Engineer: The target is an archaeal HTH HARE-type domain-containing protein: MTTMPLRGSAFERIRDVVTEHGTGEPLTAREILCLLDESDAHEEFESTHEIATVLGRRAQAGDVTVIRSSPYRYEL

The starting nanobody, numbered sequentially along its chain, is: QVQLQESGGGLVQAGGSLRLSCTTSGRTKGVLTMSWFRQAPGEEREFVGAIVWILNRTYYADSVKGRFTISRDNAKNTFYLQMNSLKTEDTAVYYCAAGRLLGYSSSEGYYDYWGQGTQVTVSS

Backbone model:
């Protein structure tokens, strides 16, 4: 049996914070970064580009819905 | 953990204005919503309004819409309730409250931290 890291992937950390504090509403990368800053996970993510990169890759895999507003919004 | 302190209450004539402040201190990480409640003598505590600052959204009870405005000074960890066009029925003890979810509710149970209150008295 393969063990998973205790902290999980970057995506899993973002999803956990958004799920714990969110209301299900789609959020921008900036809003997600602000939310991470208000949690204990902020030190692992320093830019909106990093958030958008992680979520964009998972959107290509079908794990995240992207709403193509300006700026993009992510539904986790 | 989180301490909330209201200030700015007092006596004001009907039609007047007053600004309340709520200063936060302590372990404020994870506080995402601030709200104002009020309680008149013999009444249950009622929701006045809330701010969810990450979303740039404010919410108000119908009874105060257009007269009251909530704002935040992030640099000072201070939230304000600007009360204009005051009426005698606005007389109450005003409380600020803080919550940990990215949203708001008119229910007292939604909020984890409460201030001690500040009295507002509106005379005719």
């Amino acid at each position: 049996m393969t063990t998973m890291p205790l902290r999980g992937s970057a995506f899993e950390r973002i999803r956990d914070v958004v799920t714990e504090h969110g209301t299900g509403e789609p959020l921008t990368a900036r809003e997600i970064l602000c939310l991470l800053d208000e949690s204990d996970a902020h030190e692992e993510f320093e830019s909106t580009h990093e958030i958008a990169t992680v979520l964009g890759r998972r959107a290509q895999a079908g794990d995240v819905t992207v709403i193509r507003s300006s700026p993009y919004r992510y539904e986790l | 953990q989180v301490q909330l302190q209201e200030s700015g209450g007092g006596l004001v004539q009907a039609g007047g204005s007053l600004r309340l402040s709520c200063t936060t201190s302590g372990r404020t990480k994870g506080v995402l919503t601030m709200s104002w409640f009020r309680q008149a003598p013999g009444e249950e505590r009622e929701f006045v309004g809330a701010i969810v600052w990450i979303l740039n959204r404010t919410y108000y009870a119908d009874s105060v819409k257009g007269r009251f405005t909530i704002s935040r000074d992030n640099a000072k960890n201070t939230f304000y309730l600007q009360m204009n066009s005051l009426k005698t029925e606005d007389t109450a003890v005003y409380y600020c409250a803080a919550g940990r979810l990215l949203g708001y509710s008119s229910s007292e149970g939604y909020y984890d931290y409460w201030g001690q209150g500040t009295q507002v008295t509106v005379s005719s």

Analyst: Every structure and outcome here is computed from a modeled interface rather than measured.

Engineer: If we introduce W to Y at position 53 and R to N at position 100, should the binder improve?

Analyst: No, expect a decline. Binder W53 in CDR2 grazes target E38, and R100 in CDR3 makes a backbone hydrogen bond to target H21. The variant has no reliable pose, so neither replacement can be singled out.

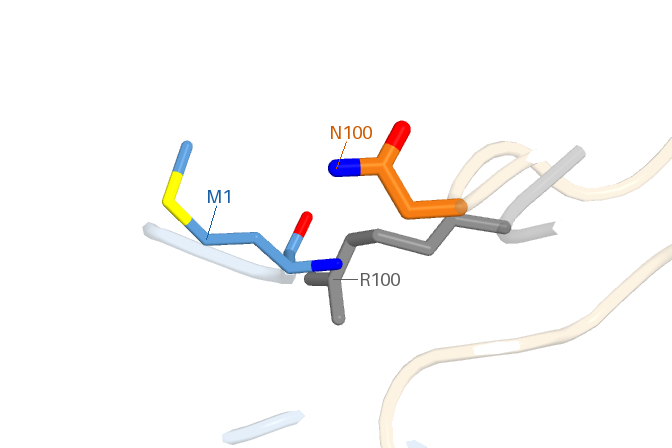
R to N at position 100 with target M1, showing the old side chain in gray, the new in orange and the target in blue. Each close-up shows one of several predicted models, with close polar atoms joined by dashes; the text follows the consensus of the predictions, so the two can differ.

Engineer: Would W to N at position 53 with L to H at position 55 be a step backward?

Analyst: Yes, predicted binding worsens. Both original CDR2 residues touch lightly, W53 at target E38 and L55 at target E25, L27 and E31. Their more polar replacements cannot be placed confidently.

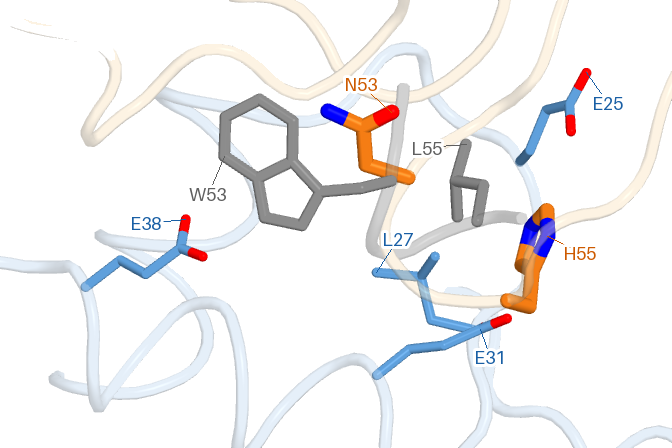
W to N at position 53 and L to H at position 55, with target E25, L27, E31 and E38.

Engineer: I'm curious whether L to K at position 101 holds the target more firmly.

Analyst: No, less firmly, by prediction. Binder L101 in CDR3 rests against target H21. Lysine may disturb that packing, but its pose is uncertain.

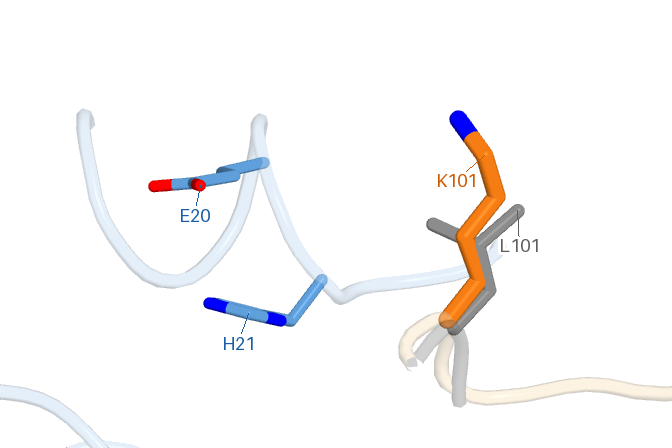
L to K at position 101, with target E20 and H21.

Engineer: K to Y at position 29 with G to K at position 30 would impair recognition. True?

Analyst: True, impairment is predicted, so the starting design stays. In CDR1, K29 lies against target E38, while G30 hydrogen-bonds to it backbone to backbone. Either replacement could upset this, though no dependable pose shows how.

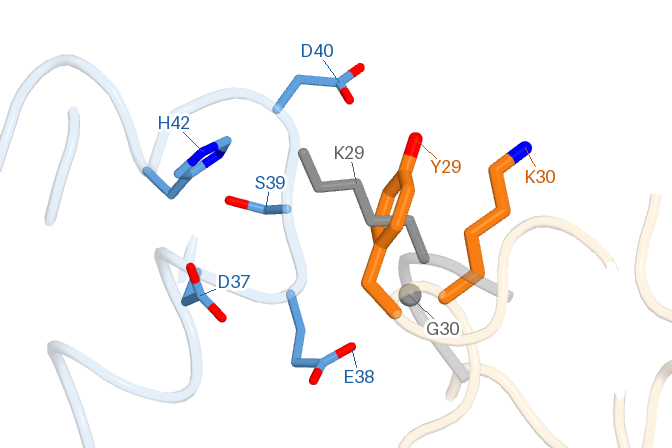
K to Y at position 29 and G to K at position 30, overlaid on the earlier pose, with target D37 to D40 and H42.

Engineer: Should we expect improvement from L to V at position 32?

Analyst: Yes, improvement is expected, making this the best design so far. Binder L32 in CDR1 packs against target H21, L35 and E38, whereas valine only brushes the first two. However, binder I54 gains packing against target E38, and binder R100 a salt bridge with target E20. The shorter side chain may let the loops settle differently.

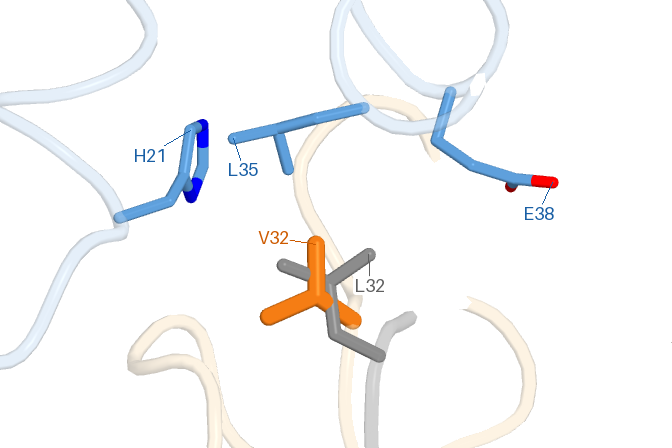
L to V at position 32, with target H21, L35 and E38.

Engineer: With V32 carried forward, would G to K at position 30 be a step backward?

Analyst: Yes, predicted binding worsens greatly. Glycine's backbone bonds to that of target E38, and the lysine variant has no trustworthy pose. That close approach may leave little room for a side chain.

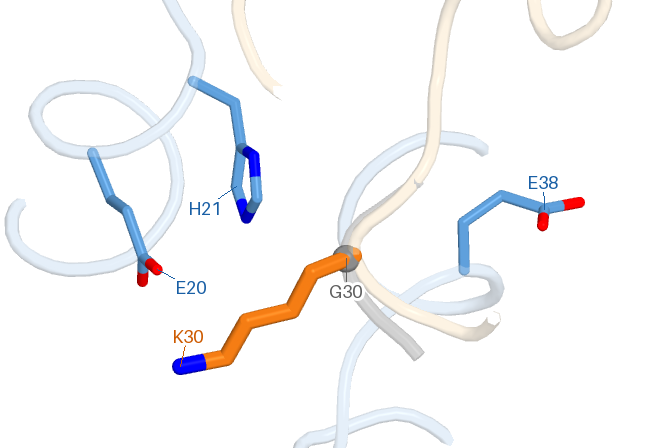
G to K at position 30, overlaid on the earlier pose, with target E20, H21 and E38.

Engineer: Do L to K at position 55, R to Y at position 100 and Y to D at position 110 give a firmer hold?

Analyst: No, a far weaker one is predicted. Binder L55 leans on target E31, and Y110 in CDR3 skims target T23. Tyrosine cannot keep binder R100's salt bridge with target E20, a plausible cost, but three replacements and an uncertain pose leave the cause open.

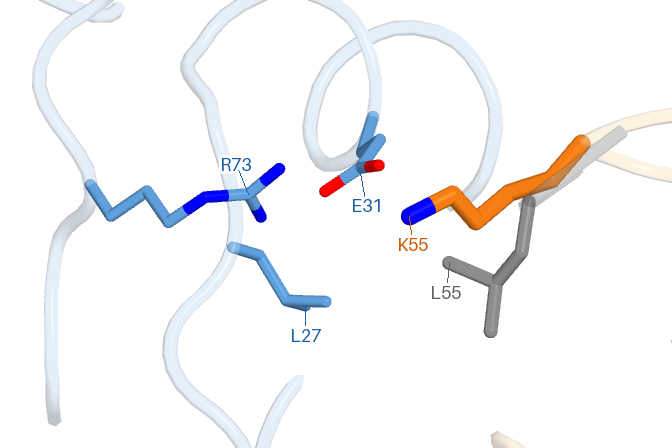
L to K at position 55, overlaid on the earlier pose, with target L27, E31 and R73.

Engineer: G to S at position 30 would impair recognition. True?

Analyst: True, severely, in the prediction, and no convincing pose emerges. Since even small serine fares badly, the backbone bond to target E38 may depend on a conformation or tight fit that favors glycine.

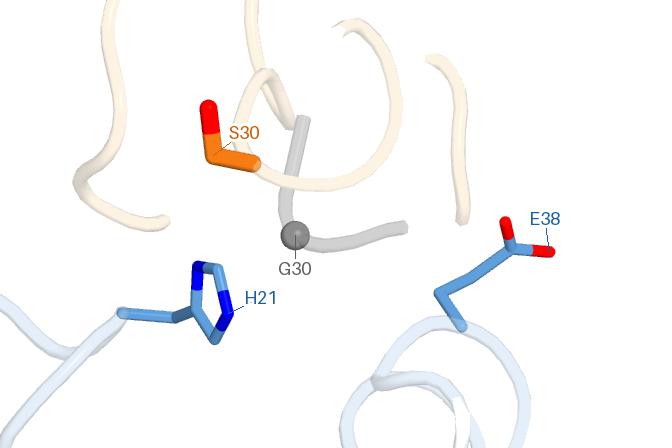
G to S at position 30, with target H21 and E38.

Engineer: If we introduce V to F at position 32, M to L at position 34 and S to T at position 106, should the binder improve?

Analyst: Yes, a large improvement is expected, and all three carry forward. Where valine brushes target H21 and L35, phenylalanine packs against both, plus E38 and S39. Binder positions 34 and 106 make no lasting contact before or after. The broad aromatic ring is the likeliest contributor, though this design does not isolate it.

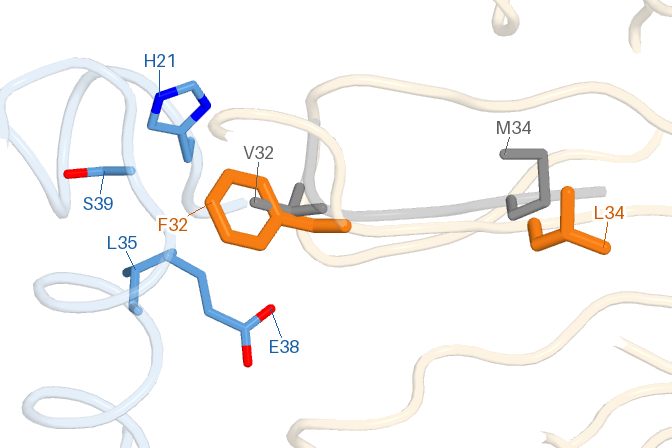
V to F at position 32 and M to L at position 34, with target H21, L35, E38 and S39.

Engineer: Would L to K at position 101 be a step backward on this background?

Analyst: Yes, predicted binding worsens. Lysine keeps the packing against target H21 and adds a hydrogen bond to target E20's backbone, while binder L102 gains contact with target L35. These contacts don't explain the decline.

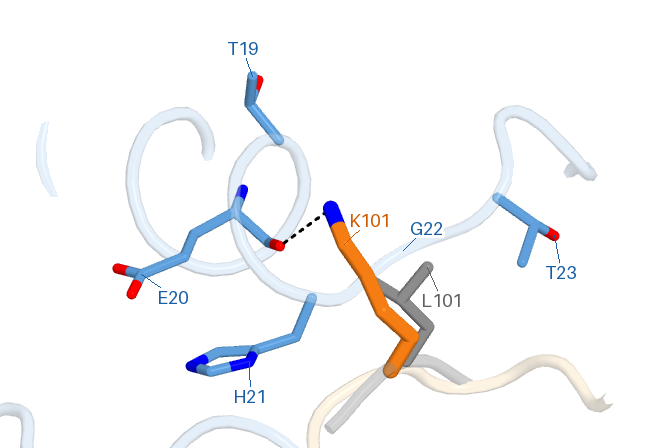
L to K at position 101, with target T19 to T23.

Engineer: I'm curious whether R to Y at position 27 with L to G at position 101 binds more firmly than the best design so far.

Analyst: No, far less firmly, by prediction. Binder R27 in CDR1 only grazes target D40 and H42, while L101 packs against target H21. Glycine has no side chain for that job and may loosen CDR3, but the pose is unreliable and either replacement could matter.

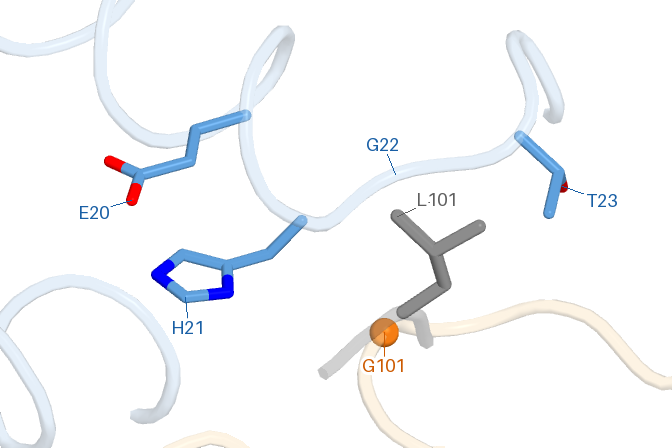
L to G at position 101, with target E20 to T23.

Engineer: F to L at position 32 would impair recognition. True?

Analyst: True, a large loss is predicted. Leucine keeps target H21 and L35 but no longer packs against E38 and S39. Target E38 also loses binder K29's packing and binder W53's hydrogen bond. This single replacement suggests that the ring both covers the patch and supports neighboring contacts.

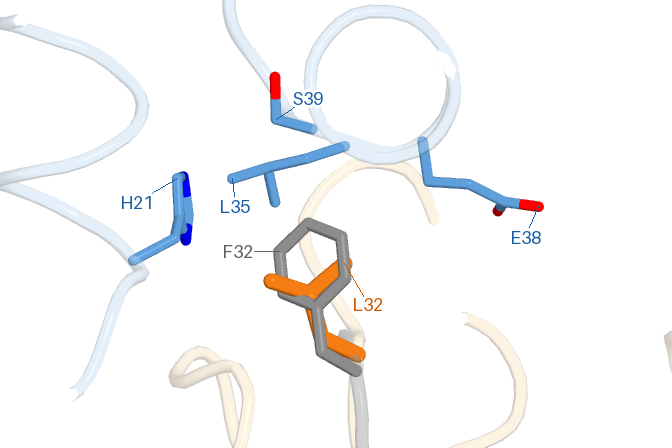
F to L at position 32, with target H21, L35, E38 and S39.

Engineer: Should G to I at position 103 improve the binder?

Analyst: No, expect a steep decline. In CDR3, isoleucine packs against target T23, which glycine hardly reaches, and binder L102 gains target L35. Added contacts don't account for this; perhaps a branched residue strains the loop.

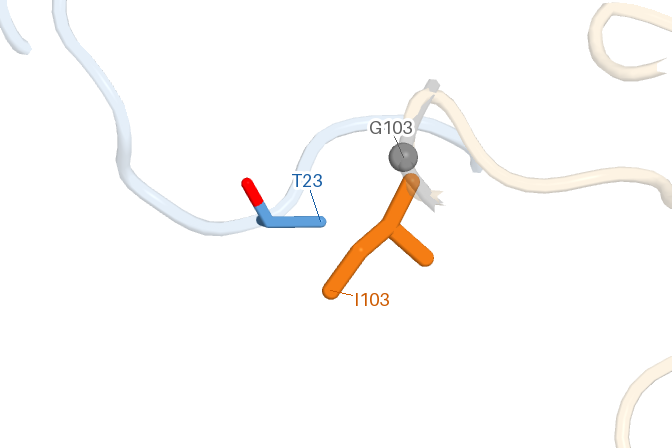
G to I at position 103, with target T23.

Engineer: Would T to G at position 33 be a step backward?

Analyst: Yes, a large one is predicted. Binder T33 has no stable target contact, yet the glycine variant cannot be placed confidently. Extra flexibility beside F32 may unsettle CDR1.

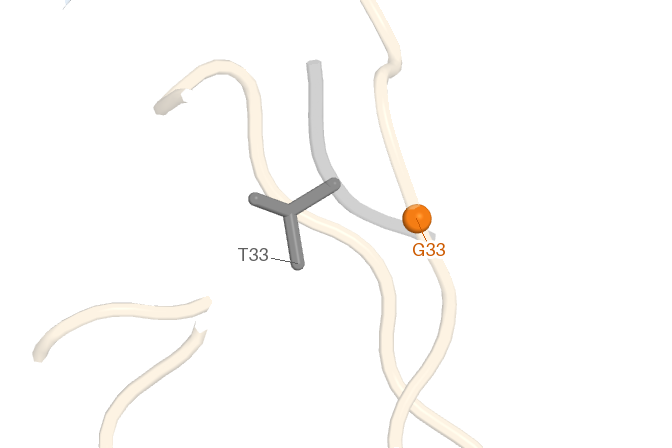
T to G at position 33, with no target residue close enough to draw.

Engineer: Does T to S at position 33 with L to K at position 101 leave the target bound more firmly?

Analyst: Yes, more firmly, by prediction, and this becomes the best design so far. Binder S33, like threonine, makes no steady contact. Binder K101 again keeps target H21 and bonds to target E20's backbone, and binder R57 is no longer close to the like-charged target R73. Since lysine alone fares worse, serine makes the difference here, perhaps by adjusting how the loops sit. Its effect without lysine is unknown.

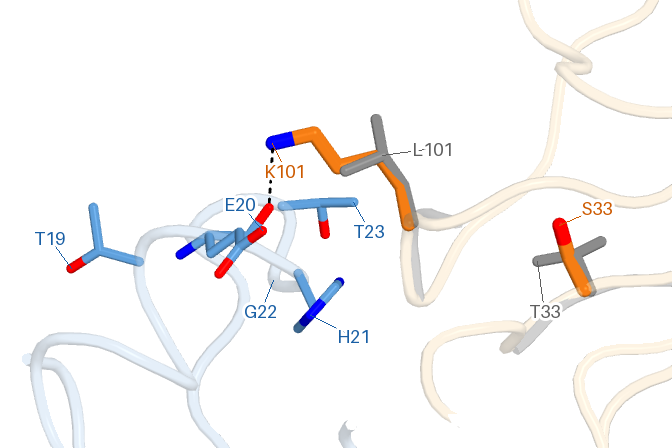
T to S at position 33 and L to K at position 101, with target T19 to T23.

Engineer: L to F at position 55, N to Y at position 56 and R to K at position 57 would impair recognition. True?

Analyst: True, predicted recognition falls sharply. Binder F55 packs against target L27 as well as E31, but Y56 loses a faint touch on target R30, and K57 loses arginine's salt bridge with target E25. Binder I54 also leaves target E38, and binder R100 loses a salt bridge with target D40. Those losses may outweigh the added packing.

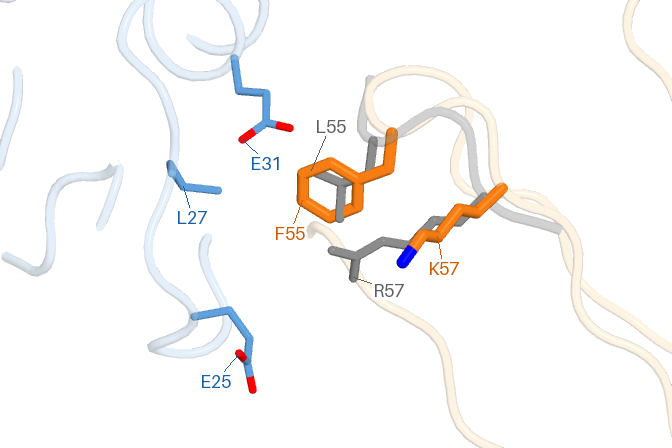
L to F at position 55 and R to K at position 57, with target E25, L27 and E31.

Engineer: If we introduce I to L at position 54, should we expect improvement?

Analyst: No, expect a large decline. Isoleucine spans E31, C34 and E38 along a target helix, while leucine keeps only C34. Binder K29 loses target S39 and binder W53 its bond to target E38, despite new CDR3 contacts with target T19 and L35. The two side chains are equal in size, so branching probably decides the fit.

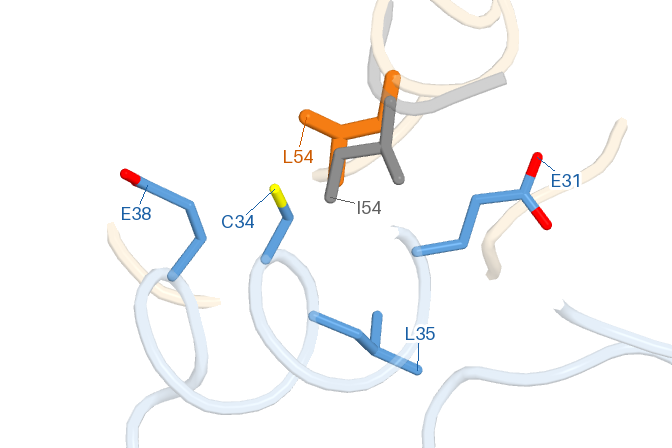
I to L at position 54, with target E31, C34, L35 and E38.

Engineer: Would L to I at position 55 be a step backward?

Analyst: Yes, predicted binding is far worse. Both side chains rest against target E31, and binder L102 gains target L35, so the contacts offer no explanation.

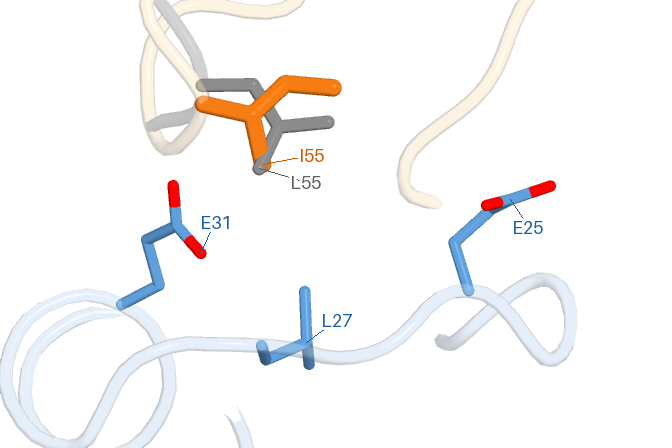
L to I at position 55, with target E25, L27 and E31.

Engineer: I'm curious whether V to D at position 52, G to S at position 99 and K to L at position 101 give a firmer hold.

Analyst: No, a much weaker one is predicted. Binder positions 52 and 99 have no steady contact either way, and L101 keeps target H21 but drops the bond to E20. Binder K29 and R100 lose target D40, binder W53 loses its bond to target E38, and binder R57 nears target R73 again. Binder L102's extra packing against target G22 and L35 apparently cannot compensate. No single replacement can be blamed.

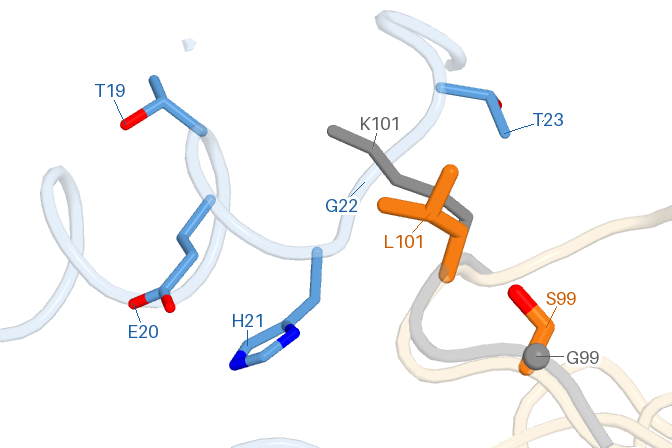
K to L at position 101 and G to S at position 99, with target T19 to T23.

Engineer: Which design is best overall?

Analyst: The one carrying F32, S33, L34, K101 and T106, predicted to bind far better than the start, with a confidently modeled interface: QVQLQESGGGLVQAGGSLRLSCTTSGRTKGVFSLSWFRQAPGEEREFVGAIVWILNRTYYADSVKGRFTISRDNAKNTFYLQMNSLKTEDTAVYYCAAGRKLGYSTSEGYYDYWGQGTQVTVSS

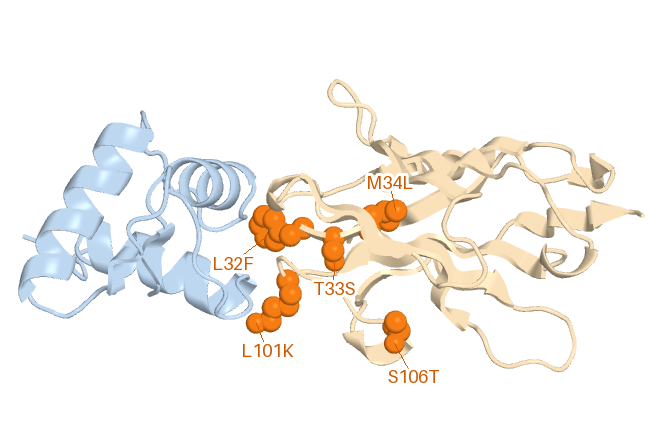
The final complex, with the target pale blue, the binder pale orange and side chains differing from the start as orange spheres.

Engineer: What does this target want from a binder?

Analyst: The predictions favor closely fitted nonpolar side chains, flanked by positive charges that meet acidic target residues. In CDR1, that means aromatic F32 across target H21, L35, E38 and S39, glycine at position 30 for the backbone bond to target E38, and K29 along target D37 to D40.

In CDR2, they favor I54 and L55 against the target helix, W53 hydrogen-bonding to target E38, and R57 pairing with target E25. In CDR3, R100 bridges target E20 and D40, while L102 bonds to target H21's backbone and packs against target L27. Binder K101 reaches target E20's backbone, but comes out ahead only alongside S33.

They disfavor replacing the binder's glycines at positions 30 and 103, putting glycine at 33, or exchanging leucine and isoleucine at 54 or 55. Added contact alone is a poor guide: binder L102 reaches target L35 in several designs predicted to bind less well.